Biochemist: The target is a flagellar transcriptional activator from Enterobacterales: MASESVLQELEDTRLAVELISLGARMQLLEHAVRLSRGKMTRLYRELRGTPPPKGMLPFSADWFMVWEHNVHSSLFCNIFDCIKKEAPGESSVKILIQAYRAYLKYAGNTETLSLTRAWILRRFVDSGMLCYTPCCKCGGKFITHAGEPARGYHCVMCHPPSRAVKKAVAE

The starting binder is a nanobody, numbered sequentially along its chain: QVQLVESGGGLVQPGGRLRLSCAASGFTSSIIDMQWYRQSPGTERELVAAITLASGGTDYGDSVKGRFTISRDNAKTTVYLEMNSLKPEDTATYYCSAWTRTGFYWGRGTQVTVSS

Predicted complex (target, then binder):
Amino acid sequence: MASESVLQELEDTRLAVELISLGARMQLLEHAVRLSRGKMTRLYRELRGTPPPKGMLPFSADWFMVWEHNVHSSLFCNIFDCIKKEAPGESSVKILIQAYRAYLKYAGNTETLSLTRAWILRRFVDSGMLCYTPCCKCGGKFITHAGEPARGYHCVMCHPPSRAVKKAVAE
Amino acid sequence: QVQLVESGGGLVQPGGRLRLSCAASGFTSSIIDMQWYRQSPGTERELVAAITLASGGTDYGDSVKGRFTISRDNAKTTVYLEMNSLKPEDTATYYCSAWTRTGFYWGRGTQVTVSS
Repeated sequence: MASESVLQELEDTRLAVELISLGARMQLLEHAVRLSRGKMTRLYRELRGTPPPKGMLPFSADWFMVWEHNVHSSLFCNIFDCIKKEAPGESSVKILIQAYRAYLKYAGNTETLSLTRAWILRRFVDSGMLCYTPCCKCGGKFITHAGEPARGYHCVMCHPPSRAVKKAVAE
Repeated sequence: QVQLVESGGGLVQPGGRLRLSCAASGFTSSIIDMQWYRQSPGTERELVAAITLASGGTDYGDSVKGRFTISRDNAKTTVYLEMNSLKPEDTATYYCSAWTRTGFYWGRGTQVTVSS
């Protein structure tokens, strides 16, 4: 049975506004809030001035393994875990928002890891498809496929591709 | 108890076809998306296909695009994977998964083997 609470609808609308403002796609909104697709589409248009992007981001874990994406994914997940520890019992959507805002502060570029990808990433970690692996060089915890051998793992920061080394030096 | 039960796997020759089914039961929260993933020994699990149950929107892995089709029944409790033009590299265990508002769930898997 659909929710009939006016207060719950208000809270869901408030969350939707915040998520859309942070760049959430309809894919995330459909999981995060209990509003009709029509209402979410209208709200998106009011806030962004355009219809929502069509389609969904891929349900593939491979994107998170690419060098730059893995750095940002691992950073986000470490931030998420810290915030979750400080707010046990808080809703996962609210922790996601807080963690993503903190991630943006450190990363400074929303184009690398979008909010919707950060949400997909958390689903993959929570399901066990992805996990943390400590780097044998630096000890930092990085996102890897589940079941990969942990022994001798070198993270993307310690063993970057040649192009990544040039980029990191310039920053 | 939440269950995802795959069926329809088997042995087939290259160029053949199979149809996989995944039946969902015991869910107290509405399922929003369902997917097929596959895994061969020594490799990571990879996306094959996904569908959003309400809208029918789909997504496919690059290696199966144009050959495989995901669909759902009218009750939105079962998803299907139509697999055409099968190749030996499609040999894998195929897993069904479901996303709800609160979680991500896996089936036990069904084996597909493509060999001459």

Structural biologist: None of these binders has been made or assayed; structures and outcomes alike are predictions.

Biochemist: In the binder's CDR3, Arg101 hydrogen-bonds to the target backbone at Glu30, His31 and Val33, lies against Arg34, and bonds to Arg123 through its own backbone. If R101N were made, would you call the result a stronger or weaker binder?

Structural biologist: Much weaker, by prediction. No reliable binding pose emerges. Asparagine is probably too short to reach the backbone groups that arginine engages.

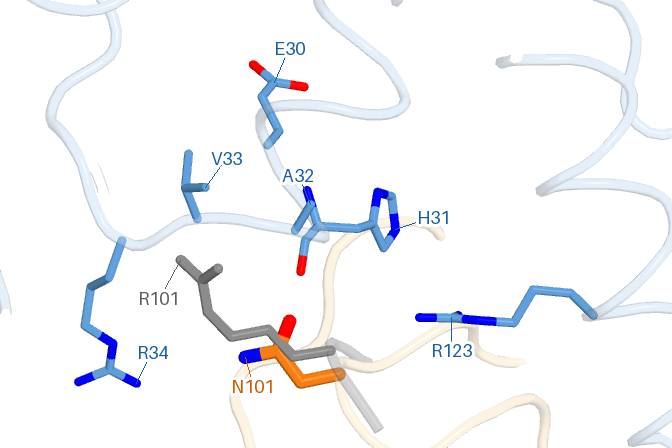
R101N overlaid on the parent's pose near target Glu30, His31, Arg34 and Arg123, with the old side chain gray, the new one orange and target residues blue. The close-ups each come from a single predicted structure, whose polar contacts are dashed; the discussion ignores those that don't recur across predictions.

Biochemist: Binder Thr52, in CDR2, only grazes target Glu30 and Met56. Weaker or stronger: the binder with T52S?

Structural biologist: Stronger in the model, so this mutant becomes the parent. Ser52 settles against target Met56, although binder Asp59 leaves that residue and binder Tyr37 stops packing against target Phe59. Shedding threonine's methyl group may allow a closer local fit.

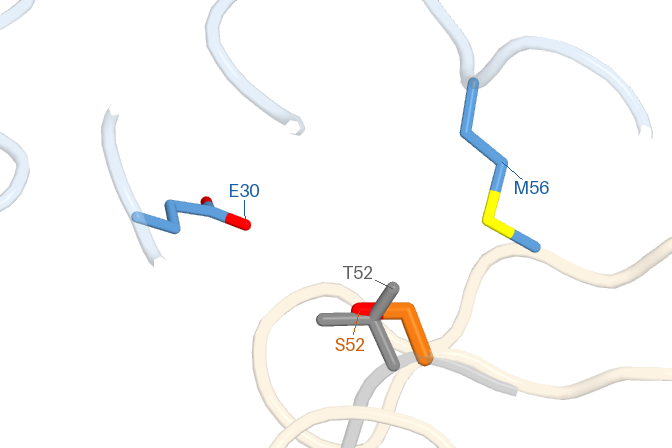
T52S beside target Glu30 and Met56.

Biochemist: In CDR2, Ala50 rests on target Phe59, and Ser52 on target Met56. How would you classify the effect of A50S+S52L on affinity: enhancing, neutral or detrimental?

Structural biologist: Predicted to be strongly detrimental. Leu52 still meets target Met56, which Ser50 only brushes. Binder Asp33 gains a salt bridge to target Arg123, and binder Asp59 returns to Met56. But target Phe59 loses its packing with binder positions 33, 35 and 50, and its backbone hydrogen bond with binder Tyr37. That loosened grip likely outweighs the gains, though either mutation could be responsible.

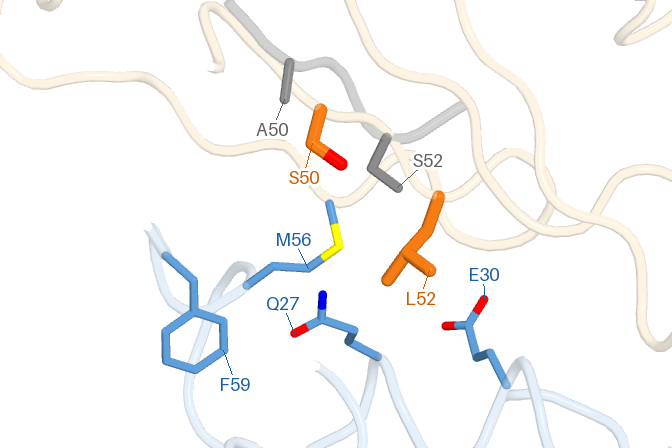
A50S+S52L with target Gln27, Glu30, Met56 and Phe59.

Biochemist: Asp59 in the parent's CDR2 sits against target Pro58. Would D59P make the binder better?

Structural biologist: Probably not; it looks far worse, and the model cannot place it with confidence. Proline restricts the backbone and removes an amide hydrogen, which may distort this edge of CDR2.

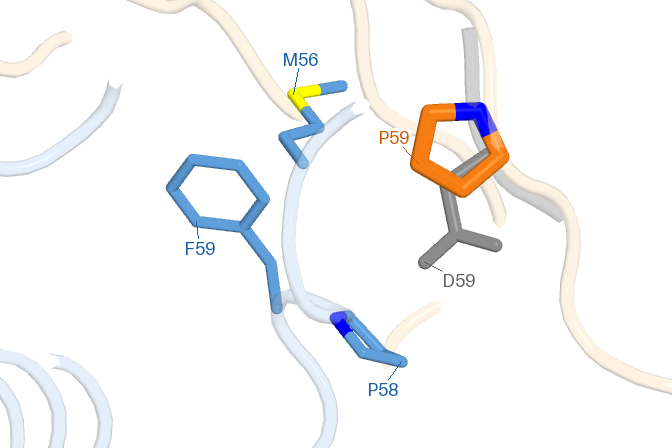
D59P overlaid on the parent's pose near target Met56, Pro58 and Phe59.

Biochemist: Ser30 in CDR1 has no consistent target contact, and Ser55 in CDR2 just skims target Arg37. Suppose S30T+S55G were introduced. What would happen to binding?

Structural biologist: It would likely improve, and both mutations carry forward. Neither new residue holds a contact with the target, but the interface shifts. Binder Trp99 gains packing with target Leu57, binder Arg101 a backbone hydrogen bond to target His31, and binder Trp106 a hydrogen bond to target Ser127. Meanwhile, binder Ile32 and Asp33 let go of His31, and Arg101 of target Arg34. Glycine might let CDR2 relax, but the two mutations' effects can't be separated.

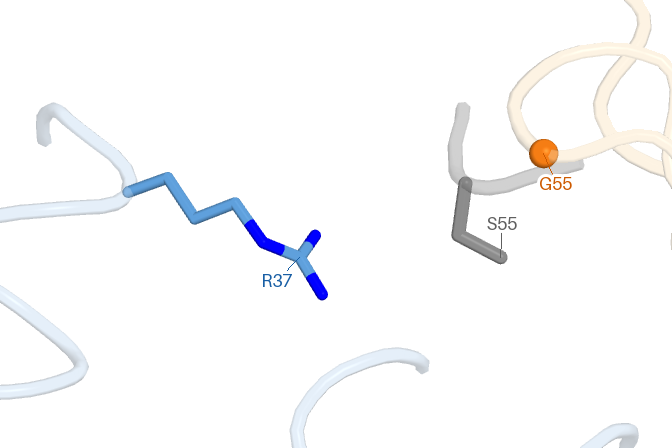
S55G near target Arg37.

Biochemist: Thr58 in CDR2 hardly reaches target Met56, while the backbone of Thr100 in CDR3 hydrogen-bonds to target Arg123. Does T58L+T100W improve complementarity at the interface?

Structural biologist: No, predicted binding worsens sharply, leaving no dependable pose. A bulky tryptophan could reshape the CDR3 backbone that holds target Arg123, though the leucine may contribute too.

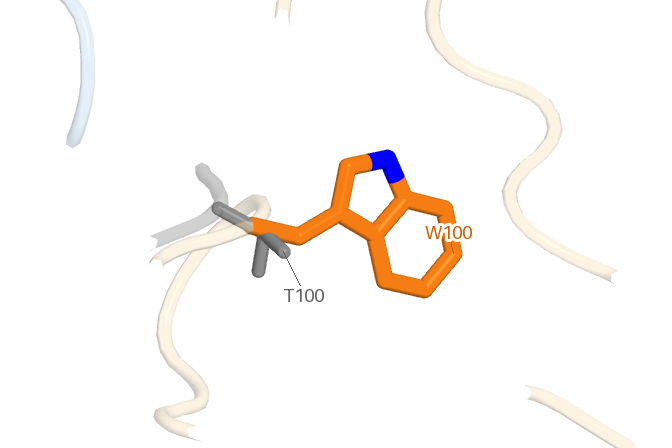
T100W overlaid on the parent's pose.

Biochemist: Asp33 in CDR1 lies against target Phe59, and Gly103 in CDR3 makes another backbone hydrogen bond to target Arg123. With D33N+G103E, would you call the binder stronger or weaker?

Structural biologist: Far weaker, the model suggests, with no clear docking arrangement. The loop may lack room for a side chain at position 103, or the charge on Asp33 may matter; this pair can't distinguish the two.

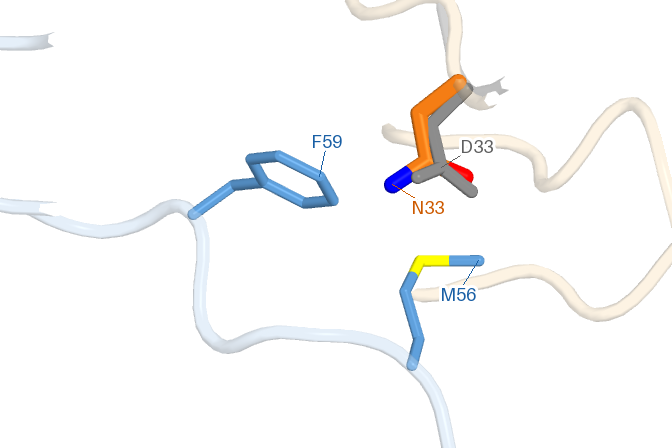
D33N overlaid on the parent's pose near target Met56 and Phe59.

Biochemist: Ile32 in CDR1 now has no lasting contact with the target. Weaker or stronger with I32Q?

Structural biologist: Predicted stronger, and this is the new parent. Gln32 forms a hydrogen bond to target Glu30. The likely benefit is that an idle hydrophobic side chain gives way to an amide, which can donate a hydrogen bond to this acidic helix residue.

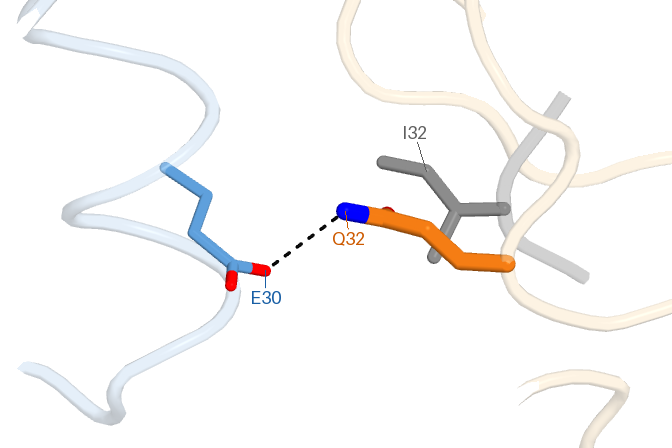
I32Q beside target Glu30.

Biochemist: Binder Asp33 still touches target Phe59, and binder Thr100 keeps its backbone bond to target Arg123. Is D33F+T100P enhancing, neutral or detrimental?

Structural biologist: Severely detrimental in the prediction, which gives no trustworthy pose. Phenylalanine may crowd target Phe59, and proline may bend CDR3 away from target Arg123. Either might be enough.

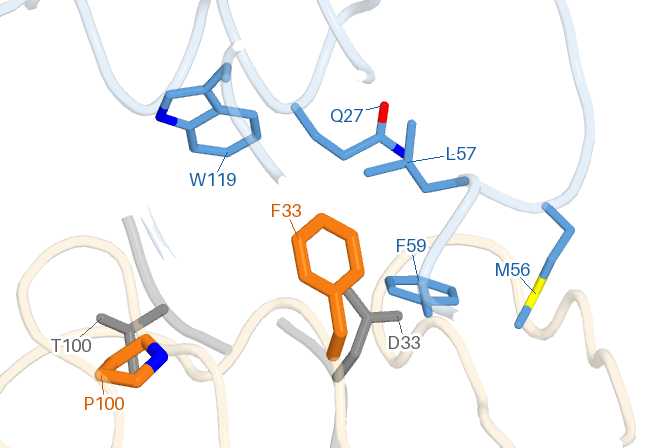
D33F+T100P with target Gln27, Met56, Leu57, Phe59 and Trp119.

Biochemist: In this parent, binder Ala50 nestles against target Met56. Would A50L make the binder better?

Structural biologist: Probably not; it looks much worse, and its placement on the target becomes uncertain. Leucine suits a methionine neighbor chemically, but there may be room for little more than alanine's methyl group.

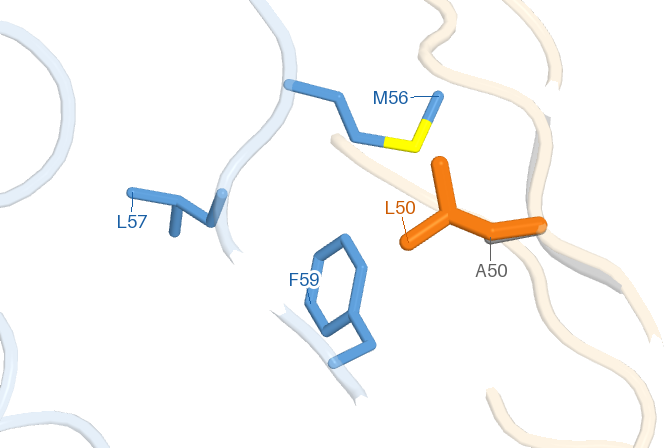
A50L overlaid on the parent's pose near target Met56, Leu57 and Phe59.

Biochemist: Ile51 in CDR2 brushes target Met56, and Phe104 in CDR3 lies across target Arg123 and Phe124. Suppose the binder carried I51T+F104I. What would happen?

Structural biologist: Binding would probably weaken a great deal. Thr51 still brushes Met56, while Ile104 keeps both partners and adds target Ser127. Binder Ala50 picks up target Phe59, binder Trp99 trades target Trp119 for Phe124, and binder Trp106 loses its hydrogen bond to Ser127. These contacts don't readily explain so large a drop. Losing the aromatic face or putting a polar group into the nanobody's core could each play a part.

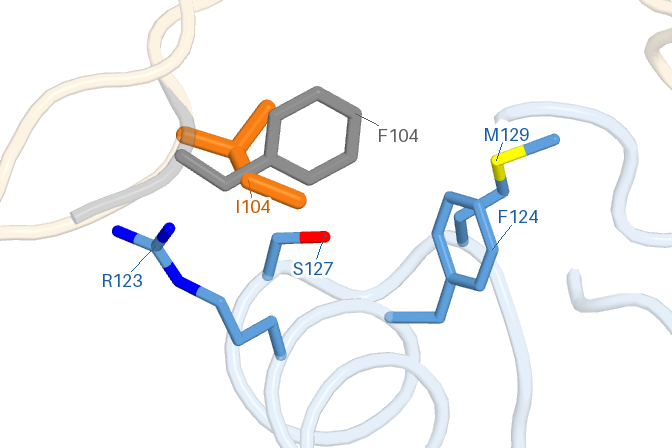
F104I with target Arg123, Phe124, Ser127 and Met129.

Biochemist: Binder Arg101 now leans on target Glu30 and the like-charged Arg34, with backbone bonds to target His31 and Arg123. Binder Gly103 also bonds to Arg123. Does R101L+G103P improve complementarity?

Structural biologist: No, computed binding is far worse, without a convincing pose. Any relief of charge repulsion seems outweighed, perhaps by the loss of arginine's reach or by proline straining the loop.

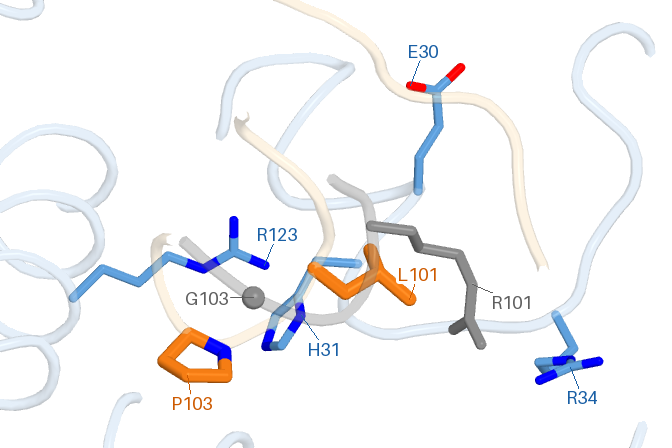
R101L+G103P overlaid on the parent's pose near target Glu30, His31, Arg34 and Arg123.

Biochemist: Gly57 in CDR2 makes only glancing contact with target Met56. If G57A were made, would the binder be stronger or weaker?

Structural biologist: Neither; it is predicted to be comparable, so the parent stays. Ala57 remains at the fringe of Met56, where an extra methyl group apparently fits but adds little.

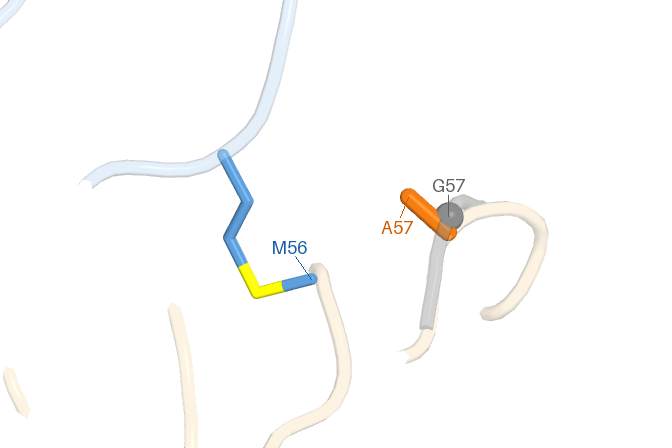
G57A beside target Met56.

Biochemist: Back to binder Ala50, against target Met56. Weaker or stronger with A50M?

Structural biologist: Much weaker in the model, which finds no settled pose. Flexible methionine fares as poorly as branched leucine, suggesting that the trouble here is size.

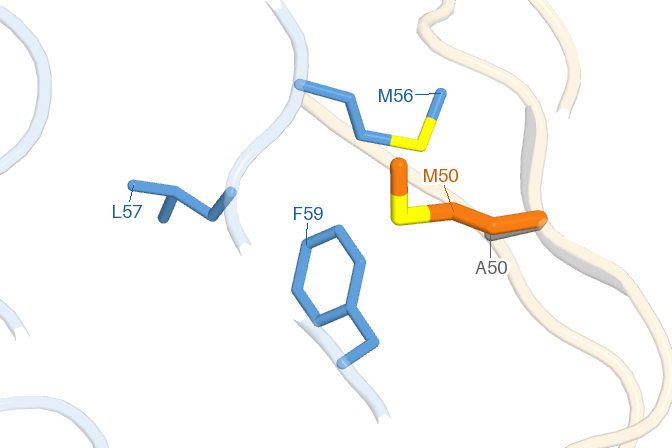
A50M overlaid on the parent's pose near target Met56, Leu57 and Phe59.

Biochemist: Binder Thr58 is only just in reach of target Met56. Would you classify T58H as enhancing, neutral or detrimental?

Structural biologist: Neutral, by prediction, and it isn't carried forward. His58 has the same marginal contact. Tolerance of a larger residue here hints that tryptophan is the problem in T58L+T100W, though histidine doesn't establish what leucine does.

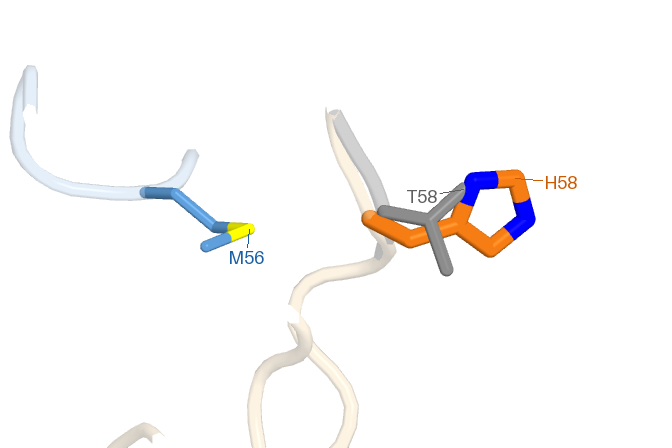
T58H beside target Met56.

Biochemist: Binder Phe104 covers target Arg123 and Phe124. Would F104N make the binder better?

Structural biologist: Probably not; it looks far worse and has no well-defined pose. A small polar amide presumably can't replace a broad ring lying against an arginine and another aromatic side chain.

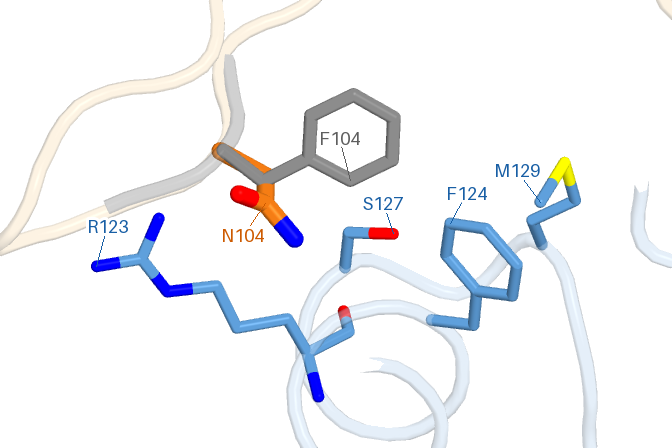
F104N overlaid on the parent's pose near target Arg123, Phe124, Ser127 and Met129.

Biochemist: Binder Gln32 hydrogen-bonds to target Glu30, and Trp99 in CDR3 sits among target Leu57, Phe59, Trp119, Ile120 and Arg123. Suppose Q32S+W99L were introduced. What happens to binding?

Structural biologist: It would probably weaken greatly; no credible complex is predicted. Leucine likely underfills that largely hydrophobic pocket, and serine may fall short of Glu30, but their shares of the loss are unknown.

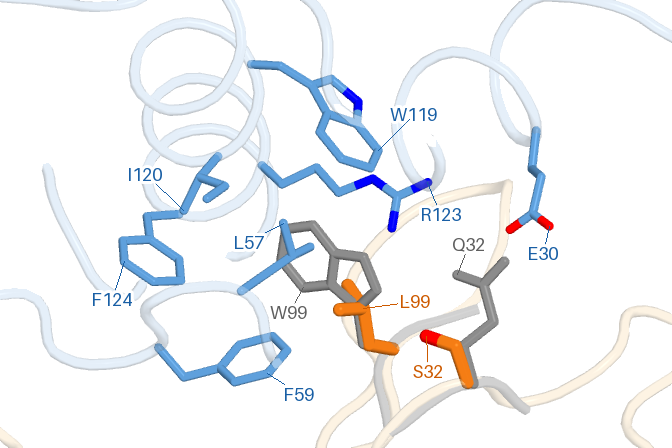
Q32S+W99L overlaid on the parent's pose near target Glu30, Leu57, Phe59, Trp119, Ile120 and Arg123.

Biochemist: Take binder Gln32 alone, with its bond to target Glu30. Does Q32F improve complementarity?

Structural biologist: No, modelled binding worsens steeply, and the pose is unresolved. Phenylalanine's side chain can't donate that hydrogen bond. Since the earlier isoleucine can't either, yet allows docking, the ring's bulk may also interfere.

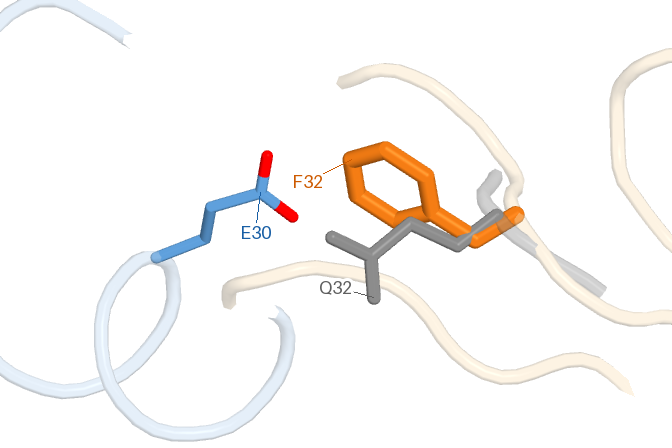
Q32F overlaid on the parent's pose near target Glu30.

Biochemist: Which design comes out best overall?

Structural biologist: The one carrying S30T+I32Q+T52S+S55G, which has a confidently modelled interface and is predicted to bind far better than the starting nanobody: QVQLVESGGGLVQPGGRLRLSCAASGFTSTIQDMQWYRQSPGTERELVAAISLAGGGTDYGDSVKGRFTISRDNAKTTVYLEMNSLKPEDTATYYCSAWTRTGFYWGRGTQVTVSS

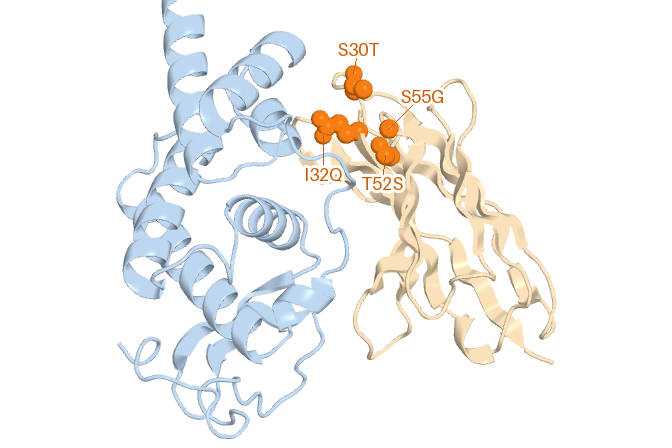
The whole final complex, with the target pale blue, the binder pale orange and side chains that differ from the start as orange spheres.

Biochemist: So what does this target want from a binder?

Structural biologist: The predictions favor aromatic side chains in CDR3: Trp99 in the pocket lined by target Leu57, Phe59, Trp119 and Ile120, and Phe104 over target Arg123 and Phe124. They also favor keeping binder Thr100, Arg101 and Gly103, whose backbones hold target Arg123, with the long Arg101 side chain reaching toward target Glu30.

Around that center, binder Asp33, Gln35, Tyr37 and Leu47 surround target Phe59, while framework residues Tyr37, Arg45 and Trp106 meet target Met129. Of these, only Asp33 is varied, and never alone, so the case for them rests mainly on modelled contacts.

Near target Met56, small binder residues are favored, with alanine at 50 and serine at 52. Glutamine at 32 suits target Glu30, and binder Thr30 and Gly55 help as a pair, apparently indirectly. Positions 57 and 58 accept alanine and histidine, respectively, without benefit. The predictions argue against bulk at binder position 50, phenylalanine at 32, asparagine at 101 or 104, and proline at 59. Proline in CDR3 also looks risky, although it appears only alongside other mutations.